# A nanobody against YurK, one replacement at a time

The target is the putative HTH-type transcriptional regulator YurK from Actinomycetes; the chain shown may be one domain of it.

Target sequence: MGDALEGPEPLHKQIAGIMRRRIQDGTYRPNQRVPSESELCDEFDVSRRTVRAAYAILAEEELIVTSPGRGTFVRVPPE

Starting nanobody, the first baseline: QVQLQESGGGLVQAGGSLRLSCAASGTDFSSYVFGWYRQAPGKQREWVAGISRRGRAYYADFVKGRFTISRDNAKNTVFLQMNSLKPEDTAVYYCNRWLENPYEEQSPWGKGTQVTVSS

In silico complex, binder last:
């Protein structure tokens, strides 16, 4: 799966998949800030609700963590 | 709920072109992201192309530059321009919402429009 939206799955799931791959391949490193909701809306031309739903998936998978007032970051893998 | 009516299909020779239209009615067309889908006999319906609210287009790999999706929000219409048609493009073509988030549902599928490409 590349960085383009493609196929029948809802877009929030596709965006979560793209972001998961970027985290897993090191495009975003542990403790690195991931794009804001506004930045992802612009990248994918989707609603803010859609980006929030994608990020909720990643948070449930323990791949990201939100720090109030500071943004959302790649979670450090457990060691 | 968006109601959808497809048109523009027909019989064409391989290498030919068709322009499909999808007229939408009922609700706020400009708020929706749309897709074209197709279903050949005995196969599952497959996604062909999608278009964002602002007109950014996306395509399945098999399209390979042959099709162009577009929209006209003033006319509540989505289009699929199909060029360089091949016999394997033969299918019933449908439009529907391309779902963005878990709060959305597909609209009821229309009857579709038959595209038949002869060799």
């Amino acid at each position: 799966m590349g960085d383009a939206l493609e196929g029948p799955e809802p877009l929030h799931k596709q965006i979560a998949g793209i972001m998961r791959r970027r985290i897993q391949d090191g495009t975003y490193r542990p403790n690195q800030r991931v794009p804001s909701e506004s930045e992802l809306c612009d990248e994918f031309d989707v609603s803010r609700r859609t980006v929030r739903a994608a990020y909720a998936i990643l948070a449930e998978e323990e791949l990201i963590v939100t720090s109030p007032g500071r943004g959302t970051f790649v979670r450090v893998p457990p060691e | 709920q968006v109601q959808l009516q497809e048109s523009g299909g027909g019989l064409v020779q391989a290498g030919g072109s068709l322009r499909l239209s999808c007229a939408a009615s009922g609700t706020d067309f400009s708020s929706y992201v749309f897709g074209w889908y197709r279903q050949a006999p005995g196969k599952q319906r497959e996604w062909v192309a999608g278009i964002s609210r602002r007109g950014r287009a996306y395509y399945a790999d098999f399209v390979k530059g042959r099709f162009t999706i577009s929209r006209d929000n003033a006319k509540n219409t989505v289009f699929l321009q199909m060029n360089s048609l091949k016999p394997e493009d033969t299918a019933v073509y449908y439009c529907n919402r391309w779902l963005e988030n878990p709060y959305e549902e597909q609209s009821p599928w229309g009857k579709g429009t038959q595209v038949t490409v002869s060799s």

Every structure and every verdict on binding below is computed, not measured at the bench. Residues are numbered sequentially along each chain.

## CDR2 around positions 53 to 59

Problem: What happens when two CDR2 side chains change together, R56→V and Y59→H, one from long and charged to small and greasy, the other from a phenol to an imidazole?

Solution: This double mutant is expected to reduce affinity, so the starting design remains the baseline. There, the R56 side chain hydrogen-bonds to the backbone of target E43, while Y59 makes only slight contact with target E6. The mutant's pose is too uncertain to compare contacts. Valine cannot form R56's hydrogen bond, which may be part of the cost, but the two replacements are not separated.

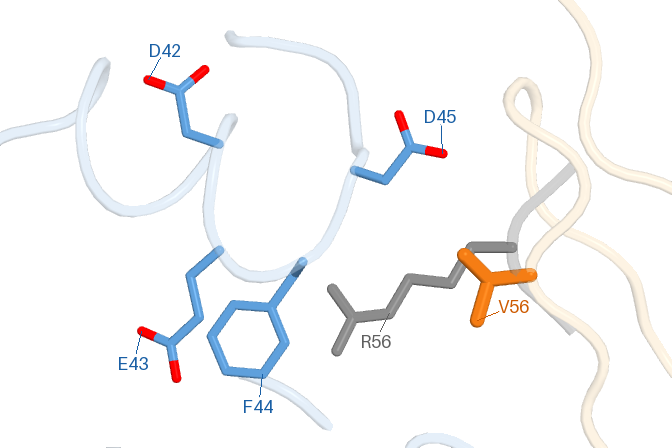
R56→V in CDR2, with the old side chain in gray, the new one in orange and target residues D42, E43, F44 and D45 in blue. These views use one predicted model apiece and draw its polar contacts as dashes; a bond that most other predictions lack is treated as absent in the text.

Problem: Does CDR2 need a positive charge at position 53, or will the neutral, polar side chain of R53→Q do?

Solution: R53→Q is predicted to be tolerated, with affinity about unchanged, and the baseline stays as it is. R53 only grazes target D45, V46 and S47, and Q53 holds no lasting contact at all. Elsewhere, the binder's W98 gains a hydrogen bond to the backbone of target E9, while N101 loses its hydrogen bond and packing with target T50. R53 probably matters little because it has so little contact to lose.

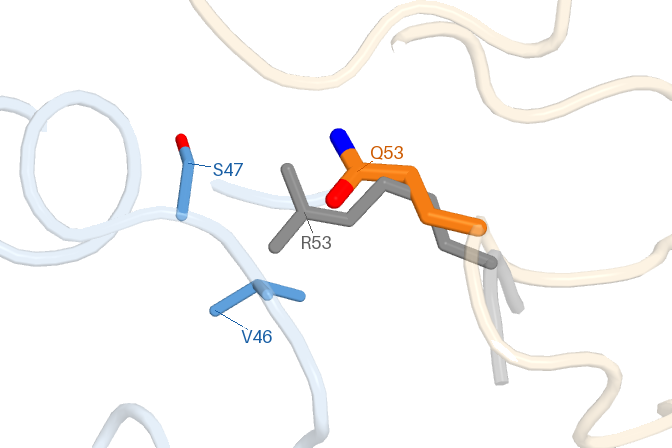
R53→Q in CDR2, near target residues V46 and S47.

## CDR3, from its far end to E100

Problem: Q106 sits near the end of CDR3. What does the added negative charge of Q106→E do?

Solution: Q106→E comes out behind in the prediction, and the baseline is kept. Q106 has no lasting contact with the target, and the mutant has no pose firm enough to interpret. The contacts therefore don't explain this result.

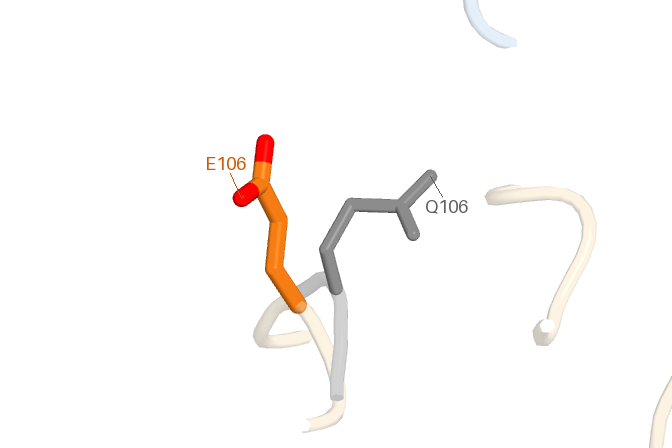
Q106→E near the end of CDR3, with no target residue close enough to be drawn.

Problem: Can CDR3 accept two conservative changes at once, E100→D, which shortens an acid, and Y103→F, which removes a hydroxyl?

Solution: The modelled interface deteriorates, and the baseline is unchanged. In it, E100's backbone hydrogen-bonds to target H12, both to its backbone and to its side chain. The E100 side chain hydrogen-bonds to the backbone of target S47 and to T50, and also packs on T50. Y103 packs on target R49. The mutant cannot be placed reliably. Aspartate keeps the charge but has a shorter reach, which may weaken the side-chain bonds; the share due to Y103→F is unknown.

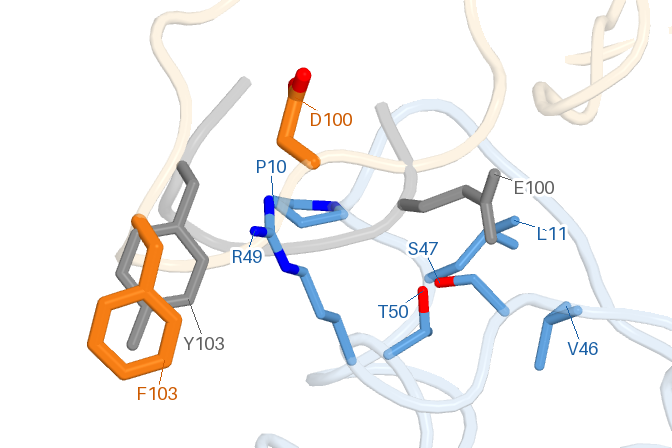
E100→D and Y103→F in CDR3, with target residues P10, L11, V46, S47, R49 and T50.

## Position 33 in CDR1, with the end of CDR3

Problem: What does a larger, aromatic side chain do in CDR1 when V33→F is combined with two charge changes late in CDR3, E105→K and Q106→E?

Solution: The triple mutant is expected to enhance affinity by a large margin, and all three replacements enter the new baseline. V33 only brushes target L11, whereas F33 packs on both L11 and V46. Positions 105 and 106 have no lasting target contact before or after, and the binder's R54 loses its packing on target D45. Added greasy surface beside L11 and V46 is a plausible source of the gain, but this trio doesn't isolate it. Q106→E came out behind when tried alone.

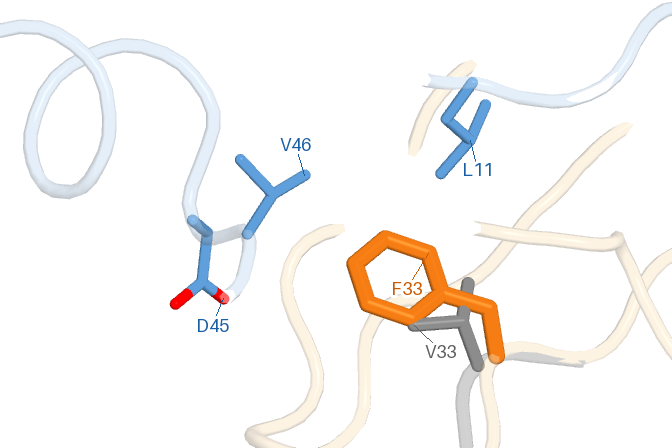
V33→F in CDR1, beside target residues L11, D45 and V46.

## Position 58 in CDR2

Problem: Is a tyrosine or a broader indole the better aromatic at position 58, as tested by Y58→W?

Solution: Y58→W is predicted to be advantageous, and W58 joins the baseline. Y58 packs on target L5, and its side chain hydrogen-bonds to the backbone of target F44. W58 gives up that bond but packs on both L5 and F44. Here the wider aromatic surface seems to be worth more than the lost hydrogen bond.

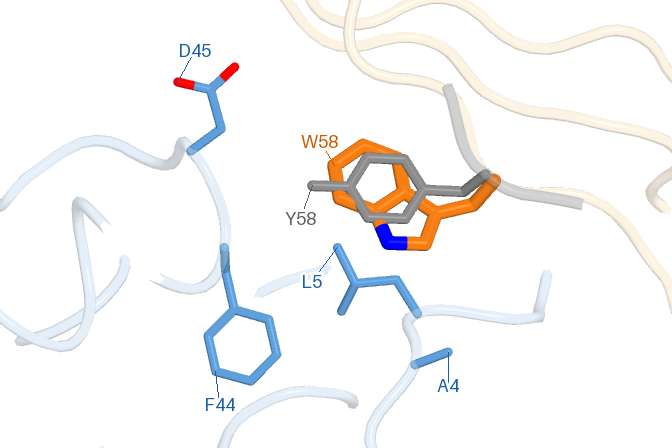
Y58→W in CDR2, against target residues A4, L5, F44 and D45.

Problem: How does the same position respond to a small, negatively charged side chain, W58→D?

Solution: W58→D is predicted to be severely damaging, so W58 stays in the baseline. The tryptophan's packing on target L5 and F44 has no dependable counterpart in the mutant, whose pose is uncertain. A charged carboxylate is probably a poor substitute for aromatic surface beside two greasy residues.

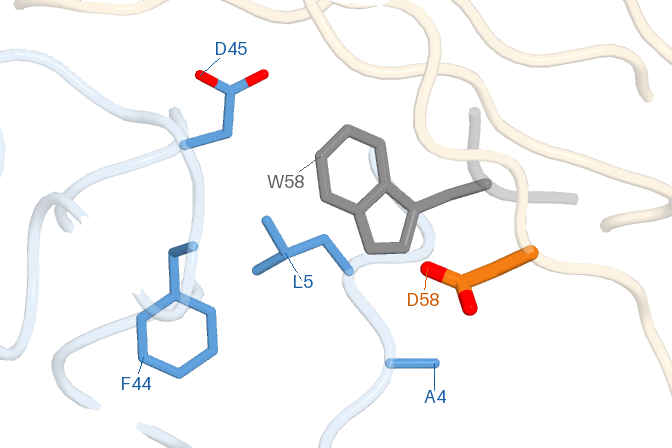
W58→D in CDR2, with target residues A4, L5, F44 and D45.

## N101 in CDR3

Problem: Target R49 is positively charged and lies near N101. What does an acid do here, in N101→E?

Solution: N101→E is expected to reduce affinity greatly, and the baseline keeps N101. The asparagine packs on target R49 and T50 and hydrogen-bonds to T50. E101 still packs on R49, adds a salt bridge to it and hydrogen-bonds to target S47, but its T50 contacts are gone. That loss may contribute, though the contacts alone don't account for so large a drop.

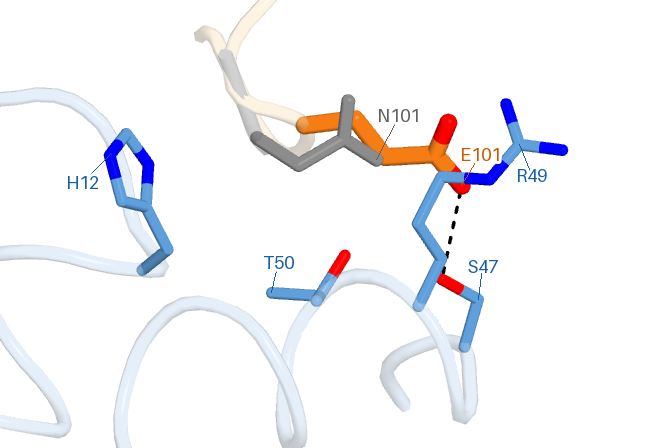
N101→E in CDR3, with target residues H12, S47, R49 and T50.

## CDR1 and CDR2 side by side

Problem: What follows from placing amides in two loops at once, Y32→N in CDR1 and S52→Q in CDR2?

Solution: The pair is predicted to be tolerated, leaving affinity about where it was, and the baseline does not change. Position 32 has no lasting target contact with either residue. S52 hydrogen-bonds to target D45 and packs on it; Q52 instead packs on target L11, and its side chain hydrogen-bonds to the backbones of F44 and D45. The longer polar side chain may simply trade one set of contacts for another of similar value.

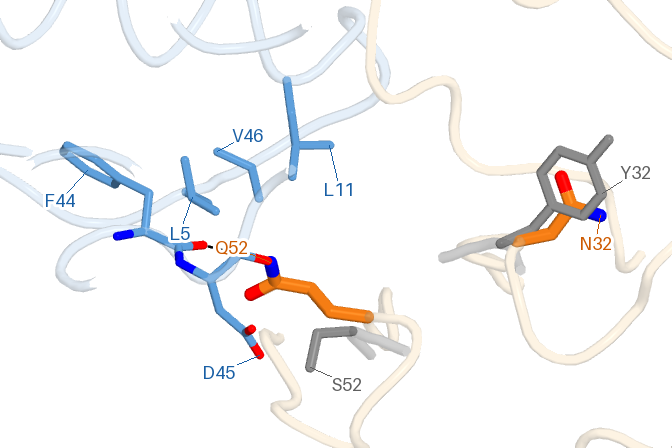
S52→Q and Y32→N, around target residues L5, L11, F44, D45 and V46.

## Greasy contacts in CDR1 and CDR3

Problem: How much do three nonpolar side chains matter together, when F33→V trims CDR1 and L99→G and P102→G strip CDR3?

Solution: The modelled interface deteriorates sharply, and the baseline is retained. In it, F33 packs on target L11 and V46, L99 packs on target P10 and shares a backbone-to-backbone hydrogen bond with L11, and P102 packs on target H12 and A53. The mutant has no trustworthy pose. Less nonpolar surface at all three positions is a likely cause, but their individual shares can't be told apart.

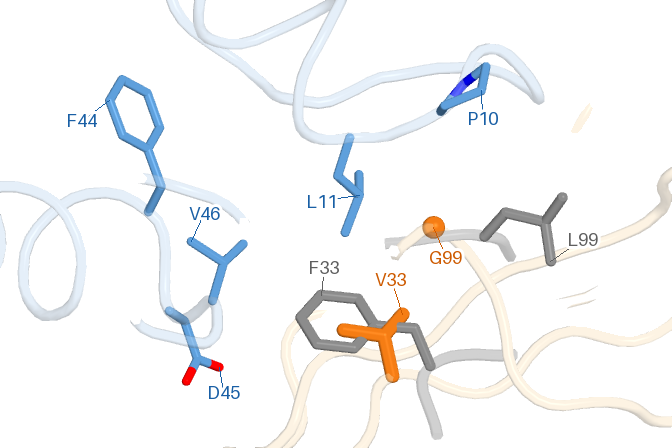
L99→G and F33→V, near target residues P10, L11, F44, D45 and V46.

## S52 and N101 together

Problem: What is the effect of two small changes, S52→T, which adds a methyl group in CDR2, and N101→D, which swaps an amide for an acid in CDR3?

Solution: This double mutant falls far behind in the prediction, so the baseline stands. S52 hydrogen-bonds to target D45 and packs on it, while N101 packs on target R49 and T50 and hydrogen-bonds to T50. Neither new side chain can be placed with confidence. The acid at 101 is a reasonable suspect, since N101→E alone also did badly, but the effect of S52→T remains unknown.

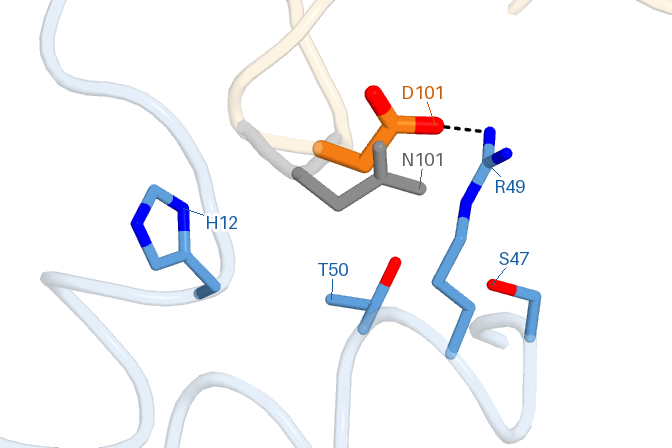
N101→D in CDR3, with target residues H12, S47, R49 and T50.

## P102 and E100 in CDR3

Problem: Does position 102 need the compact, nonpolar ring of proline, or can it take the polar side chain of P102→N?

Solution: P102→N is predicted to be tolerated, with no real change in affinity, and the baseline keeps its proline. P102 packs on target H12 and A53; N102 merely skims them. Meanwhile, E100 gains a backbone-to-backbone hydrogen bond with target L11, and N101 packs on H12. These new contacts may offset the weaker packing.

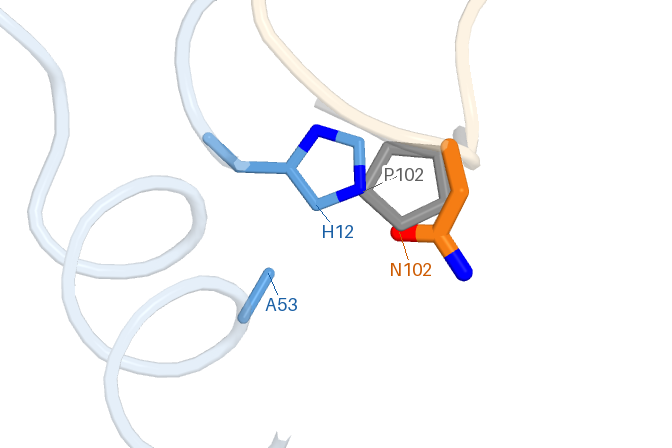
P102→N in CDR3, beside target residues H12 and A53.

Problem: What if the acid at position 100 becomes a greasy side chain of similar size, E100→L?

Solution: E100→L is predicted to be highly damaging, and E100 remains in the baseline. Its side chain hydrogen-bonds to target S47, through both backbone and side chain, and to T50. The residue also packs on target V46 and T50, and its backbone bonds with that of H12. The mutant's pose is unreliable, but leucine cannot form the side-chain hydrogen bonds, which probably explains much of the loss.

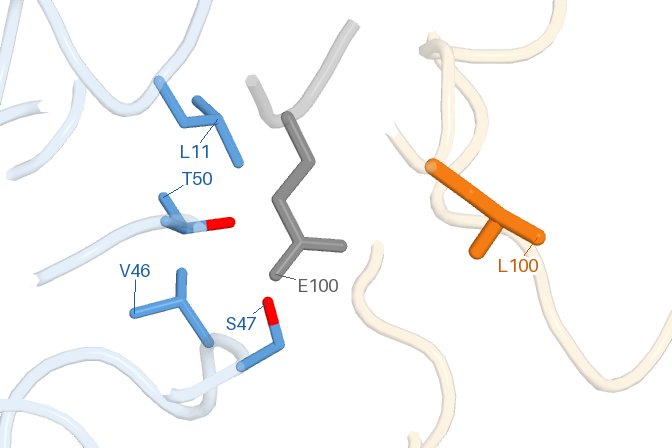
E100→L in CDR3, laid onto the earlier design's pose, with target residues L11, V46, S47 and T50.

## Position 33 again

Problem: Does position 33 need an aromatic ring, or is the smaller nonpolar side chain of F33→L enough?

Solution: F33→L is expected to reduce affinity by a large margin, so the baseline keeps phenylalanine. F33 packs on target L11 and V46, whereas L33 only touches L11 lightly. Leucine is greasy too, so the likely shortfall is in size and aromatic surface.

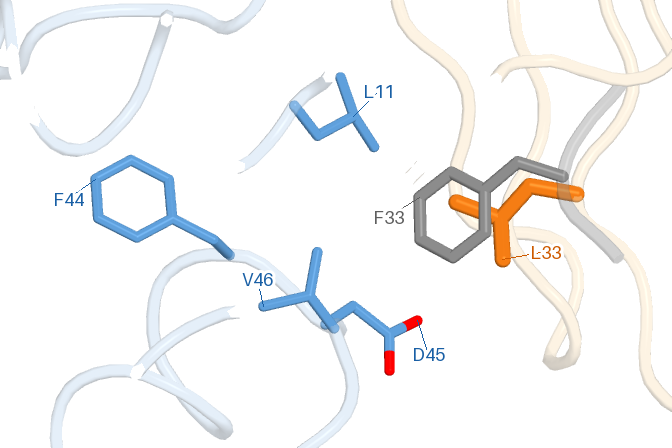
F33→L in CDR1, with target residues L11, F44, D45 and V46.

## Positions 58, 101 and 104

Problem: How does the interface respond when W58→Y restores the earlier tyrosine, N101→G removes a side chain and E104→D shortens an acid?

Solution: The triple mutant comes out far behind, and the baseline holds. W58 packs on target L5 and F44, but Y58 only on L5. N101's packing on target R49 and T50 and its T50 hydrogen bond give way to a faint touch on H12. Position 104 has no lasting contact either way. W98 gains packing on target E6, and E100's backbone gains hydrogen bonds to L11 and H12, though E100 loses its packing on V46. Less side-chain surface at 58 and 101 probably outweighs these gains; the split between them is unresolved.

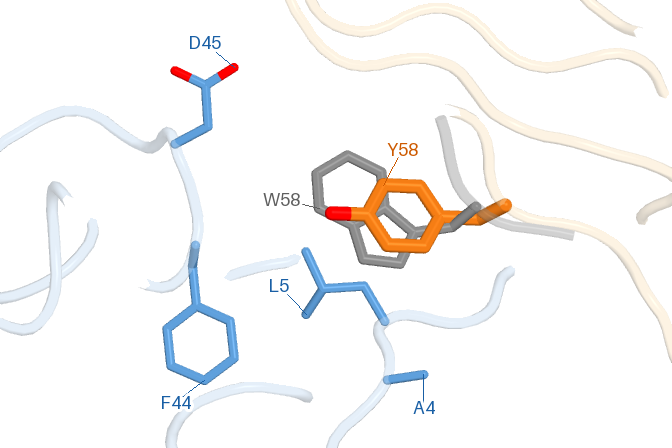
W58→Y in CDR2, against target residues A4, L5, F44 and D45.

## Charge at position 33

Problem: Can a long, positively charged side chain work at position 33, as in F33→R?

Solution: F33→R is predicted to be strongly damaging, and the baseline keeps F33. The mutant has no dependable pose to set against the phenylalanine's packing on target L11 and V46. A charged group is probably a poor match for those two greasy side chains.

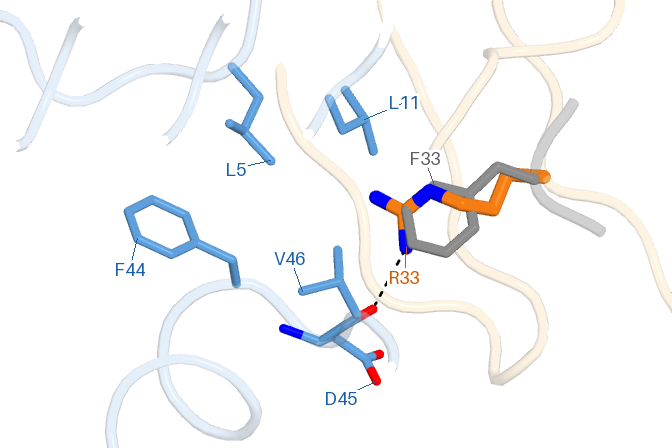
F33→R in CDR1, near target residues L5, L11, F44, D45 and V46.

## Positions 54 and 99

Problem: What happens when R54→N replaces a charged CDR2 side chain with a shorter neutral one, while L99→I reshapes a greasy one in CDR3?

Solution: The double mutant is expected to enhance affinity, and both replacements enter the baseline. R54 forms a salt bridge with target D45; N54 hydrogen-bonds to D45 and packs on it. I99 retains L99's packing on target P10 and its backbone-to-backbone hydrogen bond with L11. Closer contact with D45 may help, but the pair doesn't show which replacement matters.

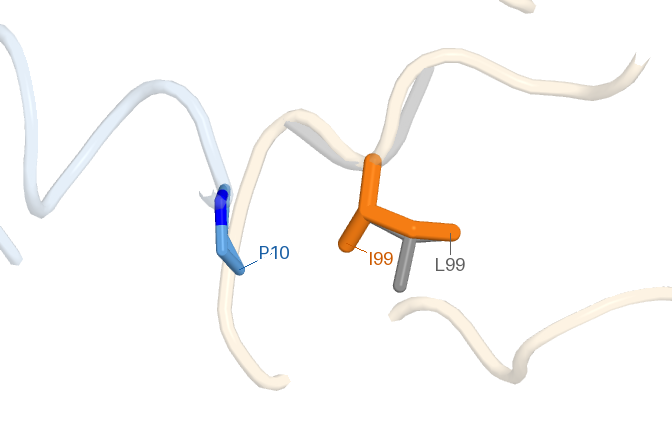
L99→I in CDR3, against target residue P10.

## The final design

This last mutant is the best design overall, predicted to be far ahead of the starting nanobody. It carries V33→F, R54→N, Y58→W, L99→I, E105→K and Q106→E.

Final sequence: QVQLQESGGGLVQAGGSLRLSCAASGTDFSSYFFGWYRQAPGKQREWVAGISRNGRAWYADFVKGRFTISRDNAKNTVFLQMNSLKPEDTAVYYCNRWIENPYEKESPWGKGTQVTVSS

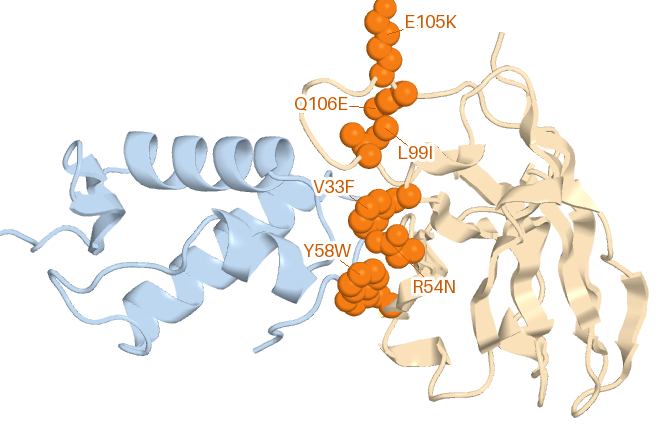
The whole final complex, with the target in pale blue, the binder in pale orange and the side chains that differ from the start as orange spheres.

## What this target wants from a binder

The predictions favor large aromatic side chains at two positions. Position 33 suits phenylalanine against target L11 and V46; leucine and arginine each fare far worse, and valine does so within a group. Position 58 suits tryptophan against L5 and F44. Tyrosine is second to it, and aspartate is best avoided.

In CDR3, the predictions favor glutamate at 100, where its side chain can hydrogen-bond to S47 and T50. Leucine is strongly disfavored, and aspartate was tested only alongside Y103→F. Asparagine suits position 101, next to R49 and T50. Glutamate there is poor despite its salt bridge, while aspartate and glycine appear only in losing combinations. Position 99 accepts leucine or isoleucine against P10, and position 102 tolerates asparagine as well as proline.

Facing D45, a polar residue at 54 looks suitable, with asparagine part of the best design, though its own effect is unproven. Position 53 tolerates glutamine, and 52 accepts it alongside Y32→N. Keeping R56 is the cautious choice. Q106→E calls for care: it is unfavorable alone in the starting design, yet it belongs to a trio predicted to be much better.